The target is a cyanobacterial protein containing a forkhead-associated (FHA) domain, a fold known for recognizing phosphothreonine peptides.

Target sequence: MQSVINQLLYGAAQAPQAITLSLRYLSQDIPVQQWTFTDQAVIKIGRSPDNHIVLHSSVVSRYHLEVRQAASKWKLVNFSNNGTYLQGQPITQASVVDGMIIRLAASGPHLQIHLGTAALNPMFKNGLNHKSIEQAAKAI

Its binding site spans strands and loops around Tyr25, His56 and Ser107, together with a helical stretch around Ala137. The starting binder, a helical miniprotein of 94 residues, meets it mainly through helices 1, 4 and 5.

Starting binder: MSEEEKAEKLRKVALLVELLFAIVSELRDGKEFDKAEYLRIVEREESEVKSPELKAMAERVKAKVRGGIGLDEKIQKKFDNHEAFEKEVEKEVQ

The predicted pose of the binder on its target:
């Protein structure tokens, strides 16, 4: 009970420190899928199912990049030979800014990154798997 | 078409695309998955898609799932280009 009350009161105060990543098609404002993290210092992204964010495009490396929190700041670290692109340029590392859009490989999917809390539909989970795909289809 | 109707159609067509990518990834990696369930969802989602390119790709992926034969290189190469599929989705909702 007290933990729930603390989340309501301090959740709003903690909103700027959470991170949300959204799979987006081109310039569409509506995300295909979203992931929100509040207690994760390292977010692994790639095609392998043991990542926190699983993207199934074949040009996405099994372990493509990480989003890492140090102190109160987030940064991107690329591990993929296919590259992670920010504004059309490949990066090795980059600081995360609110609203940043990255692309995994030159022809792969886009992720948009927001700092702060987002209302995430609990039916959308990390990565695409059998259950997540079925639940997303039913929600539509 | 209203913006709301376009967004709804976008999500449905994009779901088909992401499902095809997931199936291709699992076939490529030799993973076991519920083939009957995935085929059912693909068939449901493609029934409202008009793009000949997306329909043709869905049929090719379904045939490989049903046949139990791995993907050929020609199909796999098409799934190296997520942007091409995004453009087909955009055409569908235009």
């Amino acid at each position: 009970m007290q933990s729930v009350i603390n989340q309501l009161l301090y959740g709003a105060a903690q909103a700027p420190q959470a991170i949300t990543l959204s799979l987006r098609y081109l310039s569409q404002d509506i995300p295909v899928q979203q992931w929100t993290f509040t207690d994760q210092a390292v977010i692994k992204i790639g095609r392998s199912p043991d990542n926190h964010i699983v993207l199934h495009s074949s040009v996405v490396s099994r372990y493509h990049l990480e989003v890492r929190q140090a102190a109160s700041k987030w940064k991107l670290v690329n591990f993929s030979n296919n590259g992670t692109y920010l504004q059309g340029q490949p990066i090795t590392q980059a600081s995360v800014v609110d609203g940043m859009i990255i692309r995994l490989a030159a022809s792969g999917p886009h992720l948009q990154i927001h700092l702060g809390t987002a209302a995430l539909n609990p039916m959308f989970k990390n990565g695409l798997n059998h259950k997540s795909i079925e639940q997303a289809a039913k929600a539509i | 078409m209203s913006e709301e109707e376009k967004a709804e159609k976008l999500r449905k067509v994009a779901l088909l695309v992401e499902l095809l990518f997931a199936i291709v990834s699992e076939l490529r990696d030799g993973k076991e998955f519920d083939k009957a369930e995935y085929l059912r969802i693909v068939e449901r989602e493609e029934s409202e898609v008009k793009s000949p390119e997306l329909k043709a790709m869905a049929e090719r992926v379904k045939a490989k799932v049903r046949g139990g034969i791995g993907l050929d290189e020609k199909i796999q190469k098409k799934f190296d280009n997520h942007e091409a599929f995004e453009k087909e989705v955009e055409k569908e909702v235009q």

Each round makes one edit to the baseline, the best design so far. All structures and effects on binding are computed predictions, not measurements.

## Round 1: I41M

The I41M variant looks like neither a better nor a worse binder than the baseline in the prediction. Ile41, in binder helix 2, only grazes the target's Ala137, whereas the longer methionine rests on Ala136. Binder Arg28 gains a hydrogen bond to target Ser58, and binder Tyr38 meets Ala137. These contacts bring no clear benefit, and isoleucine stays.

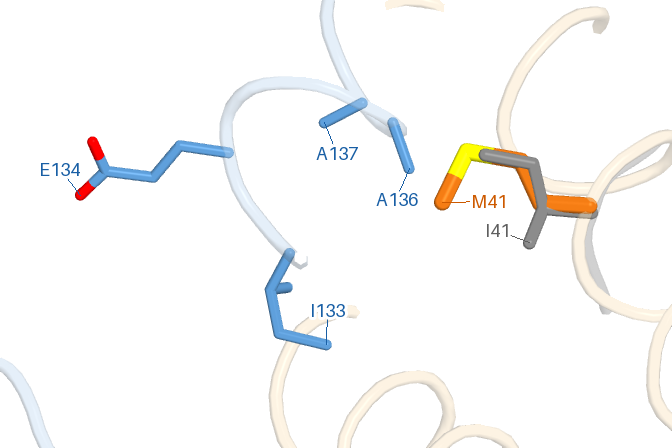
I41M, with the old side chain in gray, the new one in orange, and target Ile133, Glu134, Ala136 and Ala137 in blue. Throughout, dashed lines are the polar contacts of just the one model drawn; the description keeps to bonds found in a majority of the models.

## Round 2: Q76T

If the binder takes on Q76T, its predicted engagement with the target is preserved. Neither side chain at this helix 4 position makes lasting contact. Elsewhere, binder Tyr38 gains a hydrogen bond to target His130 while binder Asp29 loses its salt bridge to target Arg47, possibly an even trade. The baseline is unchanged.

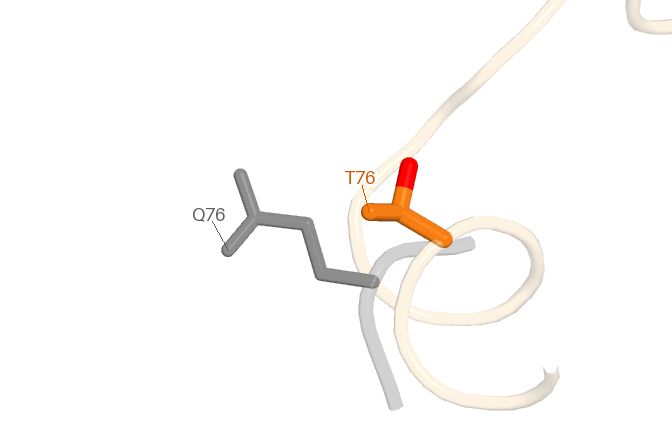
Q76T, with no target residue near enough to draw.

## Round 3: N81V

Against the target, the N81V form is predicted to perform worse than the baseline. Asn81, in the binder loop between helices 4 and 5, just brushes target Ser107, and the variant cannot be placed reliably. Asparagine tolerates backbone turns that branched valine resists, so the loop's shape may be at stake. Asn81 stays.

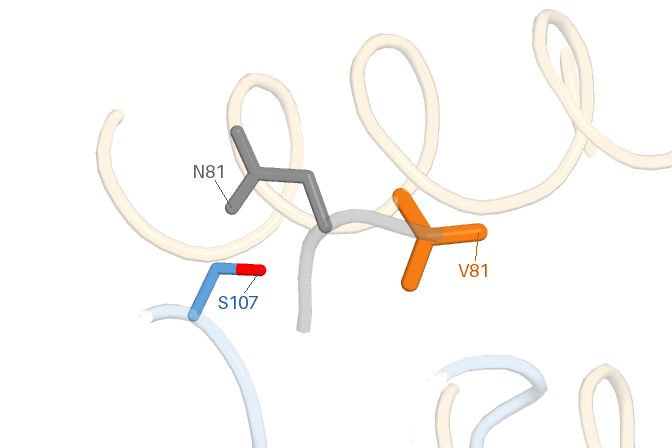
N81V laid onto the earlier design's pose, beside target Ser107.

## Round 4: L19I

The L19I variant is modelled as binding about as well as the baseline. In binder helix 1, isoleucine turns leucine's glancing contact with target Ile133 into closer packing. The side chains match in size and are both hydrophobic, which may explain why little changes. Leucine is kept.

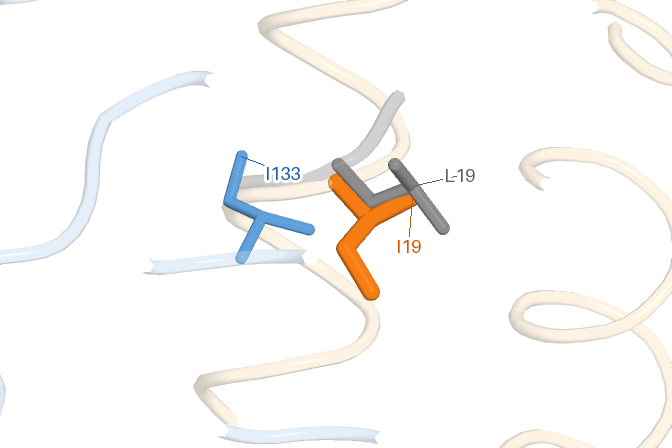
L19I beside target Ile133.

## Round 5: E18F

With E18F, the binder's engagement is expected to be severely impaired. Glu18, in helix 1, lies against the target's Leu23 and Tyr25 and hydrogen-bonds to the tyrosine. Phenylalanine is bulkier and cannot make that bond, and no dependable binding arrangement emerges. The edit is dropped.

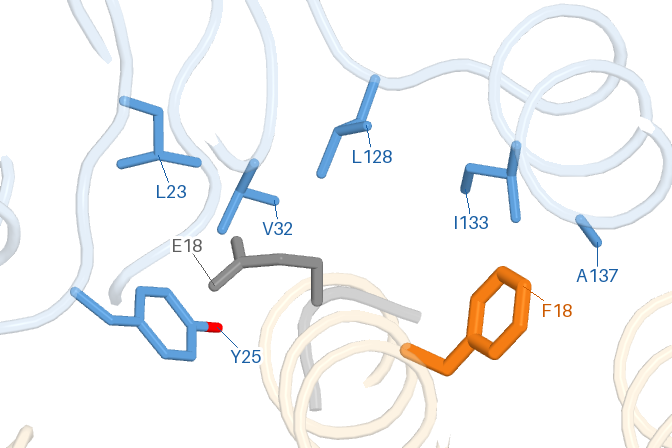
E18F laid onto the earlier design's pose, with target residues including Leu23, Tyr25 and Ile133.

## Round 6: E3L

The E3L form performs better than the baseline in the prediction. Neither residue, at the start of binder helix 1, holds a steady contact with the target. However, the binder shifts, and its Leu15 now packs against target Ile133, so the benefit may be indirect. E3L joins the baseline.

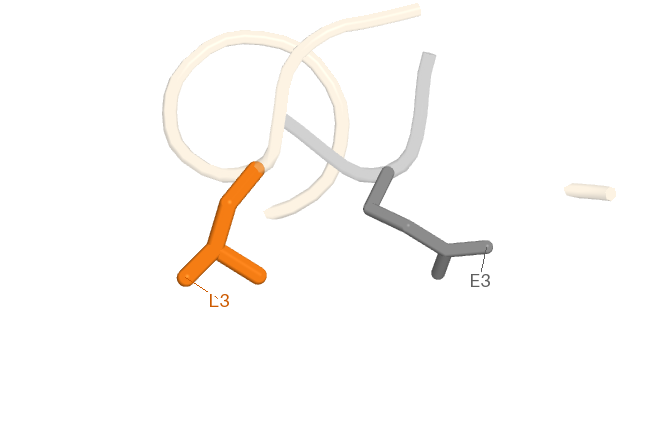
E3L, with no target residue close enough to show.

## Round 7: E37K

The E37K variant looks like a better predicted binder than the baseline. In binder helix 2, glutamate rests on target Ala139, while lysine rests on Ala137. Binder Ala7 and Ile41 also gain packing on target Ile30 and Ile140, respectively. A positive charge may suit the end of the target's helix, where backbone carbonyls are typically exposed. E37K is carried forward.

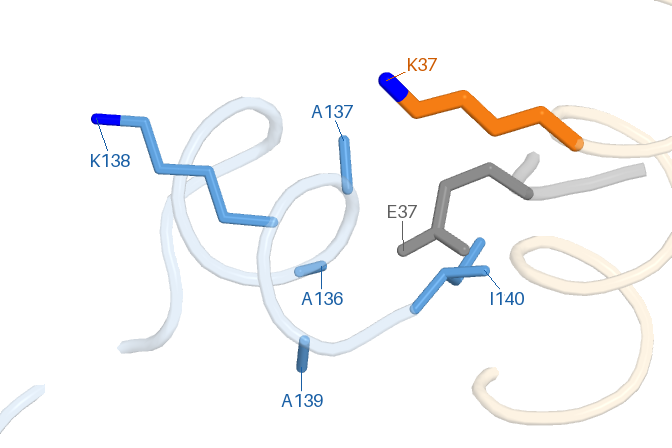
E37K beside target residues Ala136 through Ile140.

## Round 8: A22K

If the binder takes on A22K, its computed engagement is enhanced. Ala22, in helix 1, contacts only target His56. Lysine keeps that contact, extends to Ile133 and forms a salt bridge with Glu134. Its long hydrocarbon stem and charged tip plausibly suit this mixed surface, and the edit is adopted.

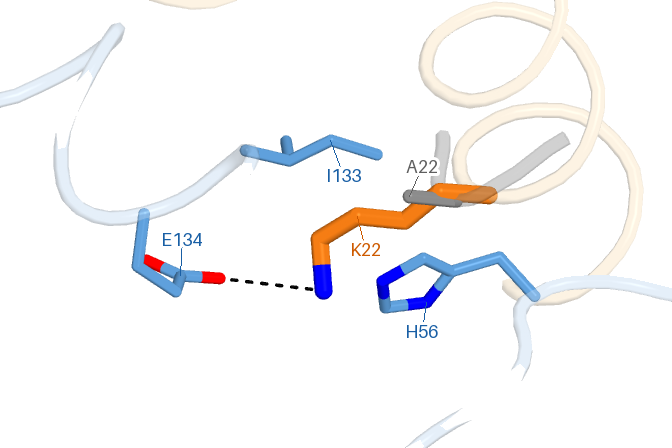
A22K with target His56, Ile133 and Glu134.

## Round 9: E45K

Against the target, the E45K form is expected to outperform the baseline. This helix 2 position has no persistent target contact before or after, although binder Arg11 gains packing on target Leu128, and binder Ile41 on target Ala136. The charge reversal might help the helices settle, but the contacts offer no direct explanation. E45K enters the baseline.

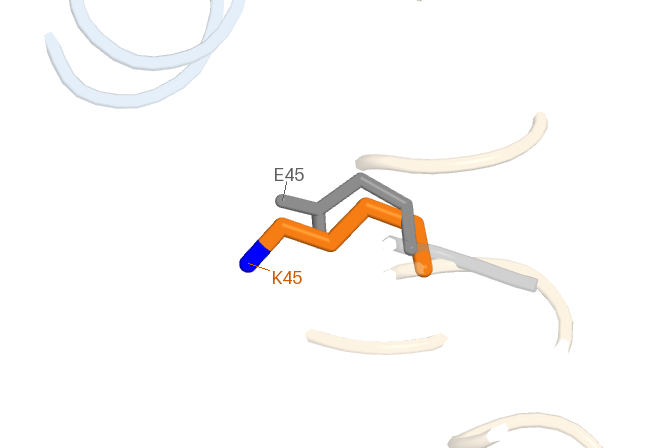
E45K, with no target residue within drawing range.

## Round 10: H82M

The H82M variant looks like a far worse binder than the baseline in the model. Methionine, in binder helix 5, retains histidine's packing on target Tyr25, Gly108 and Pro109 and its backbone hydrogen bond with Ser107. Farther off, binder Arg40 and Ile41 lose target Ile140 and Ala136, respectively. The local contacts do not explain the drop, though the rigid ring may position the binder better. His82 stays.

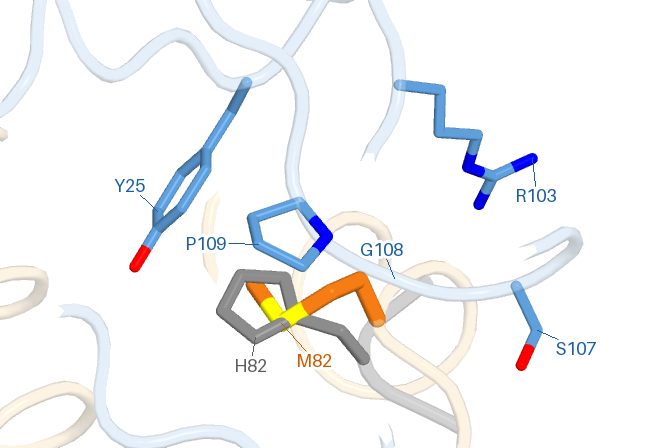
H82M with target residues including Tyr25, Ser107, Gly108 and Pro109.

## Round 11: E18F

When the updated baseline takes on E18F, predicted engagement is again severely impaired. Phenylalanine keeps contact with target Ile133 and reaches Gln33 and His56, but gives up Leu23 and the hydrogen bond to Tyr25. Binder Ser25 gains target His56, while binder His82 loses Tyr25. The new packing apparently cannot replace the hold on that tyrosine, so glutamate remains.

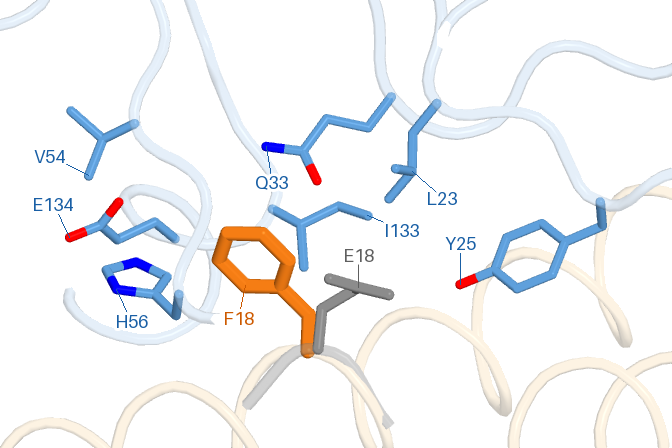
E18F with target residues including Leu23, Tyr25, Gln33, His56 and Ile133.

## Round 12: A14D

The A14D form is predicted to perform far worse than the baseline. Ala14, in binder helix 1, sits against target Tyr25 and Val32. Aspartate keeps both and adds a hydrogen bond to Tyr25. Despite gains elsewhere, binder Arg11, Leu15 and Glu18 lose target Leu128, Ile133 and Leu23, respectively. Extra bulk and a partly buried charge probably cost more than the bond returns. The edit is discarded.

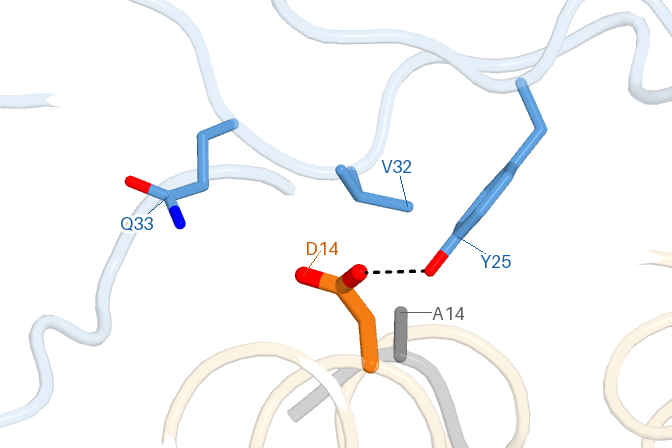
A14D with target Tyr25, Val32 and Gln33.

## Round 13: A14W

The A14W variant also looks like a much weaker predicted binder than the baseline. With tryptophan replacing the binder's methyl group against target Tyr25 and Val32, the complex has no well-defined arrangement. Since both a charged and an aromatic replacement do badly, limited space is the likely common cause. Alanine stays.

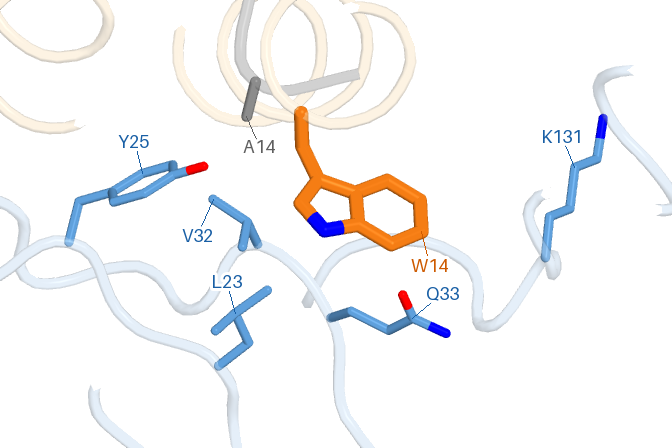
A14W with target residues including Leu23, Tyr25 and Val32.

## Round 14: E86I

If the binder takes on E86I, its engagement is expected to be greatly impaired. Glu86, in helix 5, lies against target Tyr25, and the isoleucine variant cannot be positioned with confidence. A branched hydrophobic side chain may fit here less well than a flexible, polar one. Glutamate is retained.

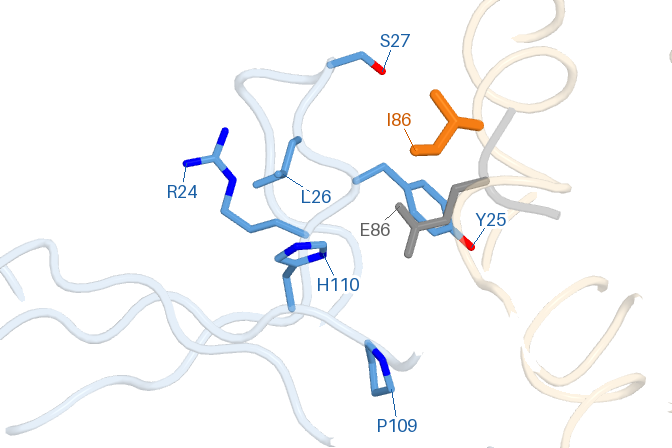
E86I with target residues including Tyr25, Leu26, Ser27 and Pro109.

## Round 15: L19V

Against the target, the L19V form performs worse than the baseline in the model. Binder Leu19 now has no stable target contact, and valine only skims target Ile133. Binder Arg40 and Ile41 lose target Ile140 and Ala136. Isoleucine was tolerated on an earlier baseline, so valine's smaller size may matter more than its branching, perhaps by loosening the binder's own packing. Leucine stays.

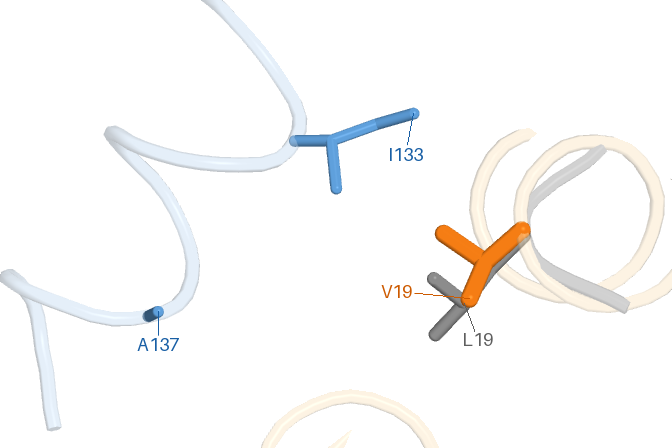
L19V near target Ile133 and Ala137.

## Round 16: F21L

The F21L variant is predicted to be a far poorer binder than the baseline. Phe21, in helix 1, covers target His56 and Ser57, whereas leucine reaches only His56. Binder Glu86 and Val89 gain contacts with the target's Leu26 backbone and Gln28, but binder Ala14 and His82 lose target Tyr25, and binder Glu18 loses Leu23. The broad ring seems to keep the wider interface aligned, and it is kept.

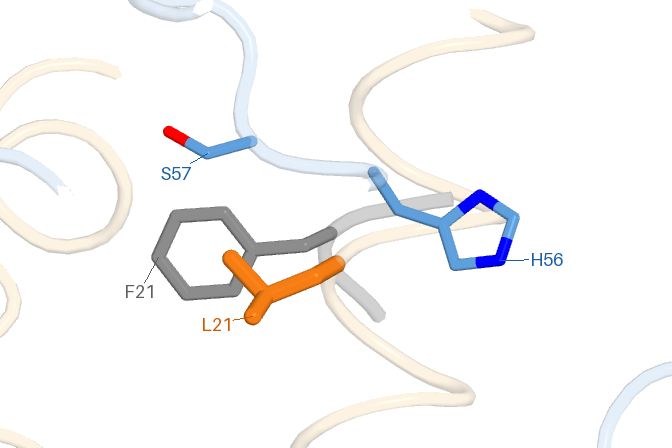
F21L with target His56 and Ser57.

## Round 17: V89R

With V89R, computed engagement is sharply impaired. Val89, in binder helix 5, presses against target Tyr25, and with arginine no reliable placement is found. A long, charged side chain probably disrupts this compact hydrophobic contact. Valine stays.

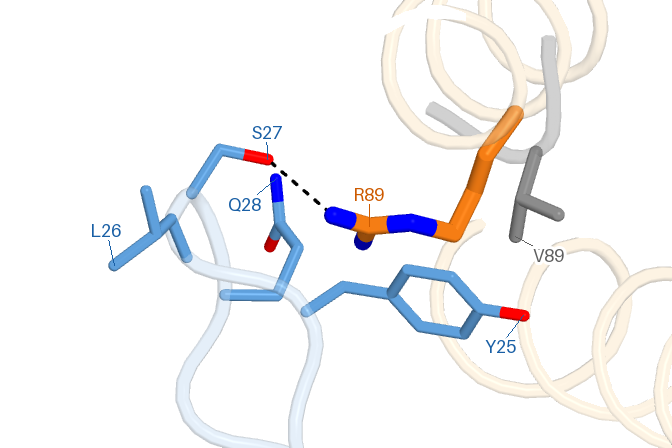
V89R with target Tyr25, Leu26, Ser27 and Gln28.

## The final design

The best design, from round 9, combines E3L, A22K, E37K and E45K. It is predicted to bind far better than the starting binder, with a confidently modelled interface.

Final binder: MSLEEKAEKLRKVALLVELLFKIVSELRDGKEFDKAKYLRIVERKESEVKSPELKAMAERVKAKVRGGIGLDEKIQKKFDNHEAFEKEVEKEVQ

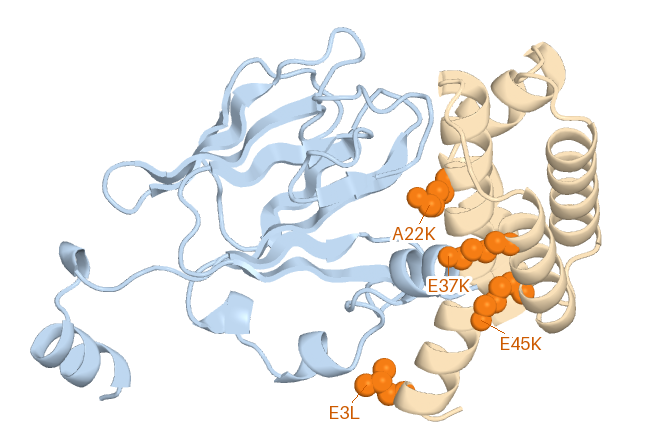
The final complex, with the target in pale blue, the binder in pale orange and the changed side chains as orange spheres.

The predictions favor a binder that closely surrounds target Tyr25. That calls for a small alanine at binder position 14, a hydrogen-bonding glutamate at 18, histidine at 82, glutamate at 86 and a compact valine at 89, with aromatic Phe21 covering target His56 and Ser57. Binder Asp29 and Glu83 form salt bridges to target Arg47 and Arg103, though neither position was varied.

The predicted gains lie around this core. In the final model, binder Leu3 reaches target Ile30, and Lys37 hydrogen-bonds to the backbone of target Ala137 while packing on Lys138 and Ile140. Binder Lys22 rests on target His56, although its salt bridge to Glu134 does not persist, and Lys45 appears to help indirectly.

The predictions argue against bulk or charge at binder positions 14 and 89, hydrophobic replacements for Glu18, His82 or Glu86, smaller side chains at 19 or 21, and valine at loop position 81. An added contact is a poor bargain when it unsettles the fit around target Tyr25.